# Nanobody edits at a loop-rich surface of Stonin-2

The nanobody covered a surface of human Stonin-2 (STON2) built mostly from loops and helical segments, where hydrophobic side chains lay among lysines, histidines and an arginine. Nothing was measured in a laboratory: every structure and every effect was computed.

Target sequence: EEEITVDVRDEFSGIVSKGDNQILQHHVLTRIHILSFLSGLAECRLGLNDILVKGNEIVLRQDIMPTTTTKWIKLHECRFHGCVDEDVFHNSRVILFNPLDACRFELMRFRTVFAEKTLPFTLRTATSVNGAEVEVQSWLRMSTGFSANRDPLTQVPCENVMIRYPVPSEWVKNFRRESVLGEKSLKAKVNRGASFGSTSVSGSEPVMRVTLGTAKYEHAFNSIVWRINRLPDKNSASGHPHCFFCHLELGSDREVPSRFANHVNVEFSMPTTSASKASVRSISVEDKTDVRKWVNYSAHYSYQVALGSIW

Starting nanobody: EVQLLESGGGEVQPGGSLRLSCAASGFTFSDHYISWYRQAPGKQREWVSIISNGGNTNYAESVKGRFTISRDNAKNTLYLQMSSLRAEDTAVYYCARDSKSSEWDYFDYWGQGTLVTVKP

Predicted structure:
């Protein structure tokens, strides 16, 4: 059976503000991969929601793909696999190509922008330094429209959420525990029902508590990593926070390291959606009428929450 | 500071021609899509034309074939060559830099505009 699959993957990166997580700068890199099983010399055309072709599309009705958005996007800095006729693209914005058979490959990539006003959640983080003791607290709140109160059949989740708190390597050697002091220092704001990711009470390990997911130090990232499998969780009411707490005690060293990071790294994926609203509007295969056509969307987010002046 | 300054407007007879200019400063002009918009009295602002950083263009259906957008990246200047002008082309014309924010609208900065009047 003849078939073509188009994978559209957005990669959001950027920096967001402290507290309300307004986007300070960002970009989206979109990569499009093709996997095709087509007999003979297959000449294909891919139609994207490129604003430069709006109203000028020449597409047979049989090649039109289901509508995923009414928005039109700008494609910056397009780069193409060698199978794409770049002269045709430069002259007419038509993406004309002969795909590699039975081989998944990157057809093209381009830069664009985030299509929404807000990210799915906000992460507010506070740090406190008292002598040789450091406390880090975060409050994660689902944005309006992404809470557990929405119909789960229509809500695209954030999956494999990873929040990384950089920790200088010298602190790892001298970790200390704080038994339950963190809970008392958080008493007004912490959901006590879920402080159970990773907690330890020895004198050489940090005290860490979360209300959702898990937290532990991960050498691969030189960071304390808060991991959440899926958001929203069943308890993620709009505006109701999920909390992270960590208490570090720096042995006999009473000075804050000069390289203490002023940011938190946030990373997650969203299946079946795009960050830019990049959309495949048409797929044509020359001289073929019985081709199965599939389009998949996914988005990956990786950004920093700025806690203050970086330098 | 990002600045866009339109010029070249004026009065013209139906069927006439005008060339609008937009001088840009305060950003890397060659990296951005740039657009023309217009607003007739009593109407909402409408998109007219866009040009990519690579020189590709598109036009609103109402002006296609009559207007030509172009850019000179060495001079940081956007142009709109208007021909076969009609009374309905009467409007204040604005140039706008494309948004890089979370909004996908066509502009995040624009100028004060230049008036084009086509006499009946």

Initially, binder Y33 in CDR1 rested against target L52, K74, L75 and H76, while binder N56 in CDR2 reached target L52, H90 and R93. Each mutant was made from, and compared with, the incumbent, meaning the best design so far.

## N to D at position 53 and N to Y at position 58

In CDR2, N53 had no stable partner, whereas N58 hydrogen-bonded to target N56 and the backbone of target I51, L52 and K54. Changing them to D and Y, respectively, was predicted to weaken binding. No reliable pose emerged. A bulky ring may have disrupted the amide's hydrogen bonds, although neither edit was isolated.

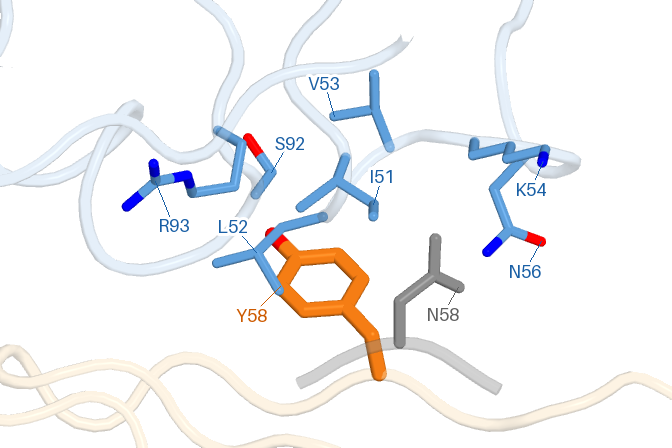
N to Y at position 58 near target I51, L52, K54 and N56, with the old side chain gray, the new one orange and target residues blue. Dashes in these pictures mark polar contacts in a single prediction; the text follows the consensus of the predictions, so the two can differ.

## D to W at position 98 and S to W at position 102

Tryptophan replaced two CDR3 residues: D98, which lay against target K74, and S102, which grazed target H26. The modelled interaction got weaker, and the binder's placement became uncertain. Added bulk or the loss of an acid beside lysine could have been responsible.

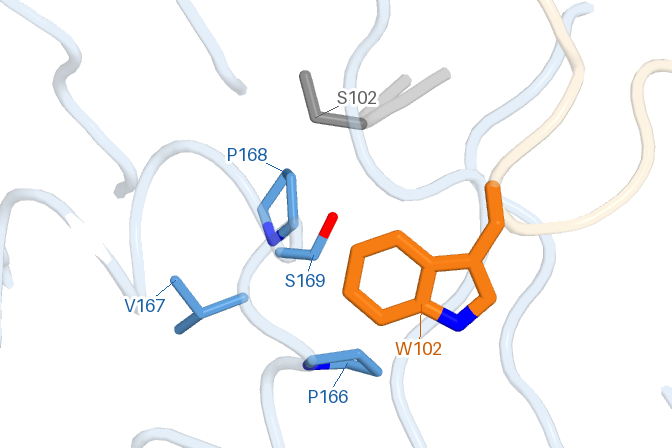
S to W at position 102, with the old binder overlaid on the new pose near target P166 to S169.

## N to E at position 53 and S to P at position 102

Glutamate replaced the unengaged N53, and proline replaced S102 near target H26. This mutant was more likely to bind, by the model, and became the incumbent. In a shifted pose, E53 hydrogen-bonded to target H76, and P102 met target V113, F114 and A115. Binder E103 gained a salt bridge to target K71, and binder W104 reached target I51 and K74. Glutamate's reach and proline's rigidity may both have contributed.

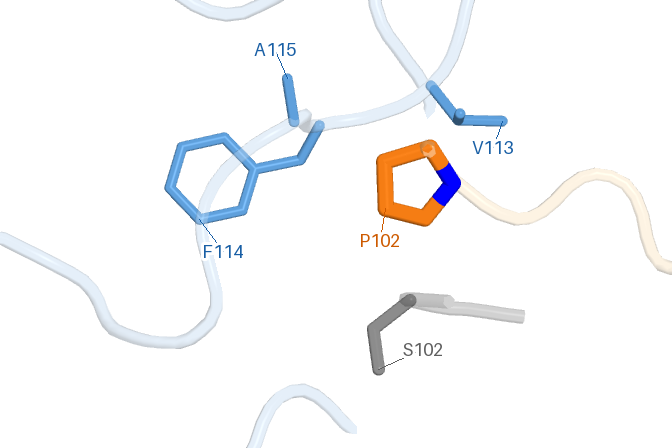
S to P at position 102, with the old binder overlaid on the new pose near target V113, F114 and A115.

## S to F at position 52 and E to Q at position 103

S52 in CDR2, which skimmed target L52 and R93, became phenylalanine, while E103, paired with target K71, became glutamine. The edits were predicted to destabilize the complex severely, leaving no dependable pose. Crowding at position 52 and removal of the salt bridge's negative charge were both plausible causes.

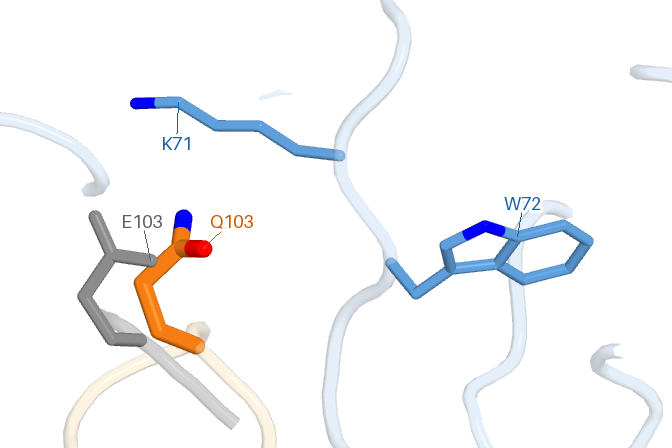
E to Q at position 103 beside target K71 and W72.

## I to S at position 50 and P to S at position 102

Serine replaced both I50 in CDR2, which lightly touched target L52, and P102, which rested on target V113 to A115. Predicted binding weakened sharply, and the binder could not be placed with confidence. Both edits removed nonpolar surface, and losing proline may also have loosened CDR3.

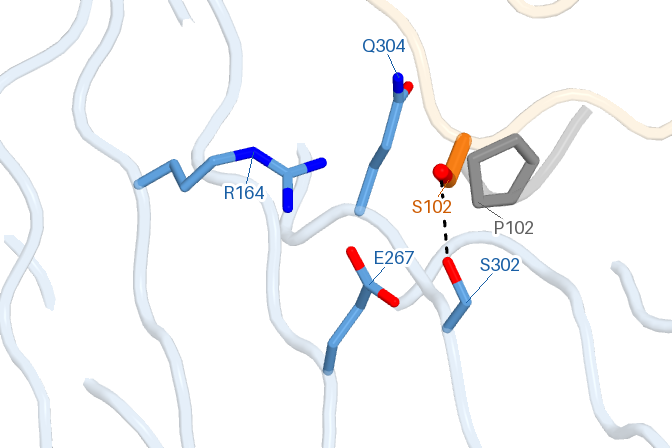
P to S at position 102, with the old binder overlaid on the new pose near target R164, E267, S302 and Q304.

## N to D at position 58 and P to S at position 102

Here the same proline edit accompanied aspartate in place of N58, which bonded to target N56 and the backbone of target I51 and K54. By the model, this mutant was far less likely to bind. Its pose was unresolved. Aspartate cannot donate hydrogen bonds as asparagine does, which may have compounded any cost of losing proline.

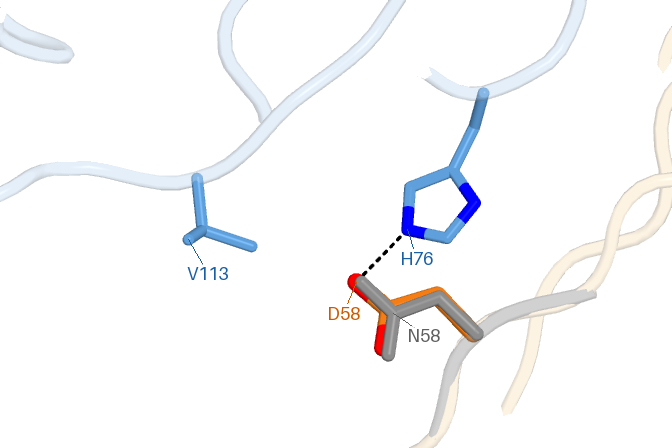
N to D at position 58, with the old binder overlaid on the new pose near target H76 and V113.

## S to L at position 52 and K to E at position 100

Leucine replaced S52 beside target L52 and R93, and glutamate replaced K100, a CDR3 residue brushing target K74 and V113. The modelled interaction became much weaker, with no trustworthy pose. Limited room at position 52 was again a possible explanation, but the charge reversal could not be excluded.

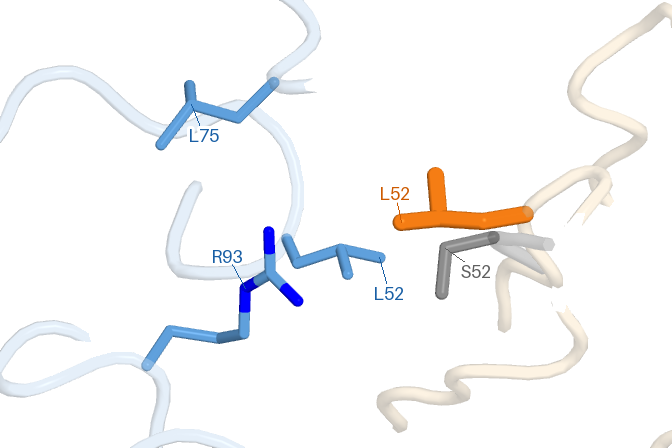
S to L at position 52 among target L52, L75 and R93.

## K to N at position 100

K100, with its marginal contacts to target K74 and V113, was changed alone to asparagine. Predicted binding was essentially unchanged, so the incumbent stayed. N100 bonded to the backbone of target K74 and lay against target V113, but binder E53 lost its bond to target H76. These and other gains and losses apparently cancelled.

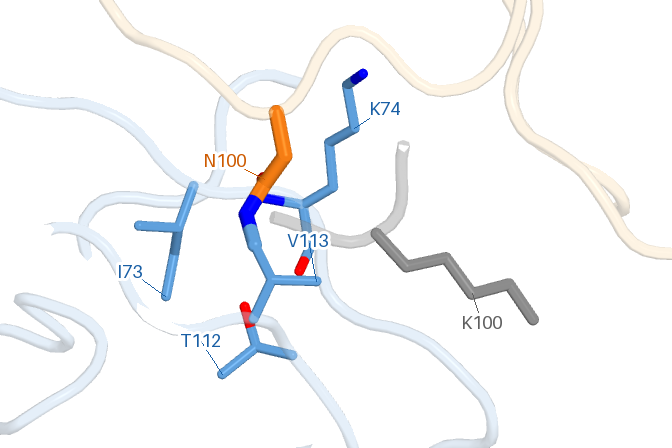
K to N at position 100, with the old binder overlaid on the new pose near target K74 and V113.

## K to D at position 100 and S to Y at position 101

K100 and S101, both just within reach of target K74 and V113, became aspartate and tyrosine. Together they were predicted to stabilize the complex, and both were carried forward. D100 only grazed target K74, while Y101 settled against target V113. Relief of repulsion between lysines and added hydrophobic contact were possible contributors, but could not be separated.

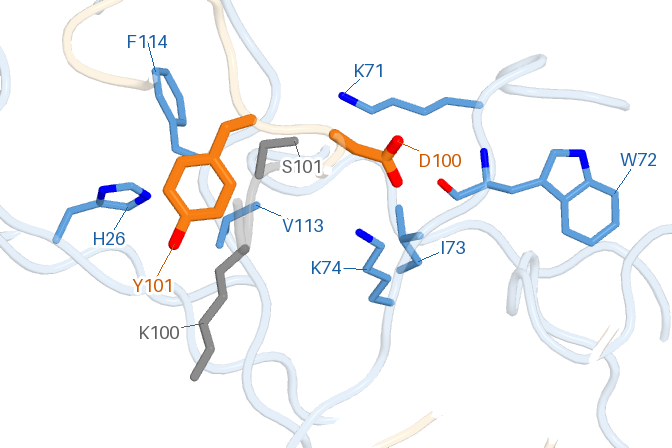
K to D at position 100 and S to Y at position 101, with the old binder overlaid on the new pose near target H26, K74 and V113.

## D to Y at position 100

Tyrosine next replaced D100 at the edge of target K74. The edit was predicted to weaken binding. The pose shifted, Y100 met target H26, and binder I50 lost contact with target I51. Since lysine and asparagine had performed alike here, the ring's bulk may have mattered more than the lost charge.

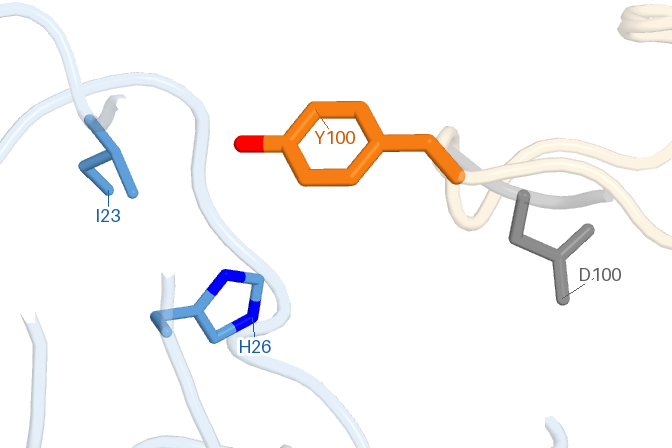
D to Y at position 100, with the old binder overlaid on the new pose near target I23 and H26.

## N to D at position 56

Binder N56, which bonded to the backbone of target H90 and leaned on target R93, became aspartate. The modelled interaction got stronger, and this mutant became the incumbent. D56 touched and hydrogen-bonded to target H90 and formed a salt bridge with target R93. The gain probably came from complementing arginine's charge without adding bulk.

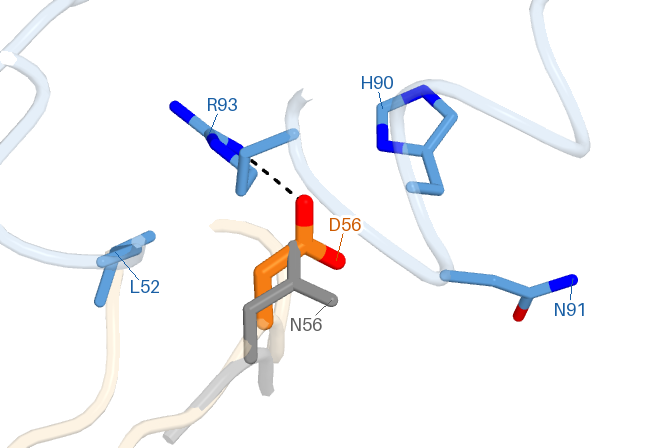
N to D at position 56 beside target H90 and R93.

## S to W at position 52 and N to I at position 58

Tryptophan replaced S52, which skimmed target L52, and isoleucine replaced N58, with its hydrogen bonds to target I51, L52, K54 and N56. The mutant was less likely to bind, by the model. It adopted a different pose, with W52 against target R209 to T211, C243 and F245, and I58 against target Q137, W139 and F245. The relocation suggested that CDR2 no longer fitted its original site.

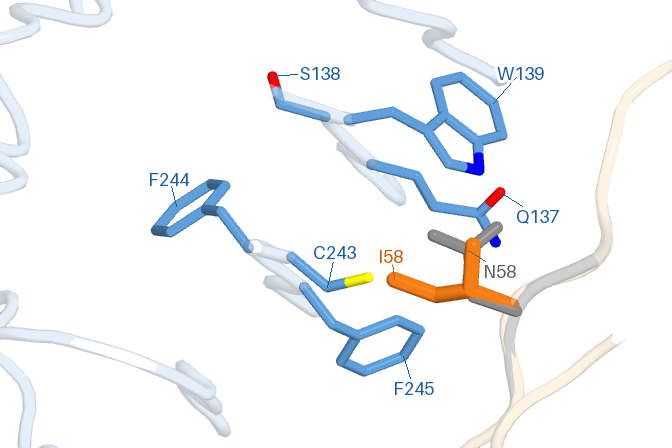
N to I at position 58, with the old binder overlaid on the new pose near target Q137, W139 and F245.

## Y to S at position 101 and P to L at position 102

In the incumbent, Y101 contacted target H26 and V113, and P102 contacted target K71 and A115. Substituting serine and leucine was predicted to destabilize the complex. S101 had no lasting partner, L102 turned to target I23 and H26, and binder D100 lost target H76 and V113. Removing either ring may have unsettled CDR3.

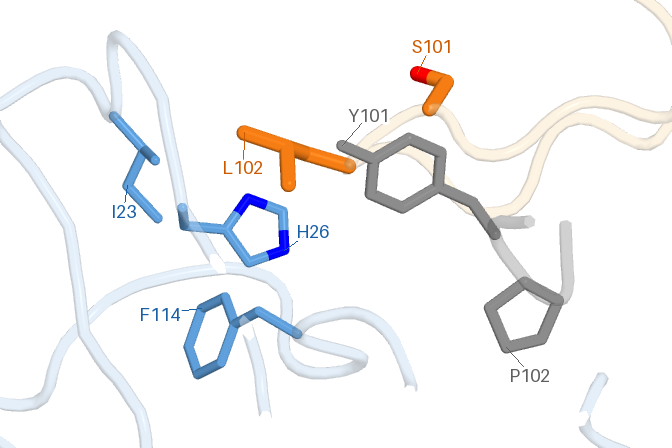
Y to S at position 101 and P to L at position 102, with the old binder overlaid on the new pose near target I23, H26 and F114.

## Y to M at position 101

Y101, lying against target H26 and V113, was changed alone to methionine. The modelled interaction weakened. M101 made no persistent contact, and hydrogen bonds from binder S99 and D100 to target K74 and H76 disappeared. A flexible hydrophobic chain apparently could not stand in for the flat ring.

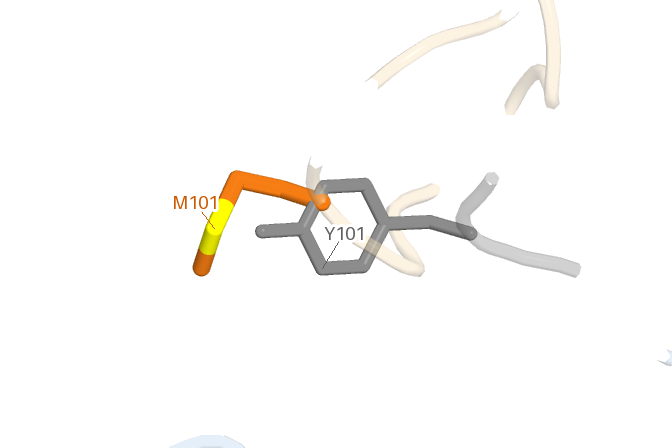
Y to M at position 101, with the old binder overlaid on the new pose and no target residue close enough to draw.

## The resulting design and the target's preferences

The best design overall carried E53, D56, D100, Y101 and P102. By the model, it was far more likely to bind than the start, although confidence in its interface was only moderate.

Final nanobody: EVQLLESGGGEVQPGGSLRLSCAASGFTFSDHYISWYRQAPGKQREWVSIISEGGDTNYAESVKGRFTISRDNAKNTLYLQMSSLRAEDTAVYYCARDSDYPEWDYFDYWGQGTLVTVKP

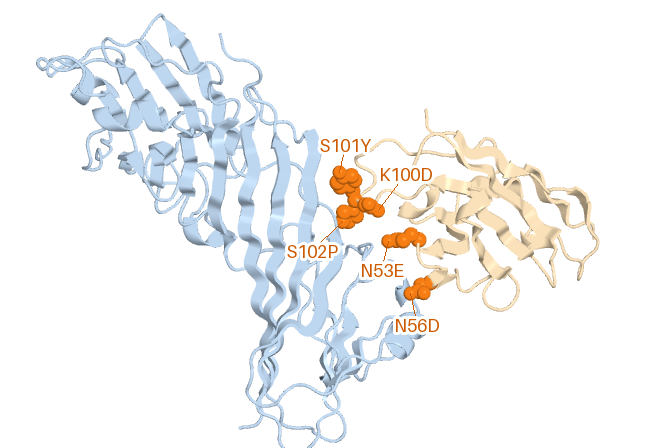
The final complex, with the target pale blue, the binder pale orange and side chains that differ from the start as orange spheres.

The predictions favored binder acids facing the target's basic and histidine residues: D56 at H90 and R93, E53 and D100 at H76, D98 at K74, and E103 at K71. They also favored binder rings, with Y101 against target H26 and V113, and P102 against target K71 and A115. Single edits supported D56 and Y101 most directly. Binder Y33, never varied, spanned target I51, L52 and K74 to H76, while the amide of binder N58 held the target backbone.

The predictions disfavored tyrosine at binder position 100 and methionine at 101. On the weaker evidence of paired edits, they also argued against enlarging S52, replacing N58 or P102, or removing the charges of D98 and E103.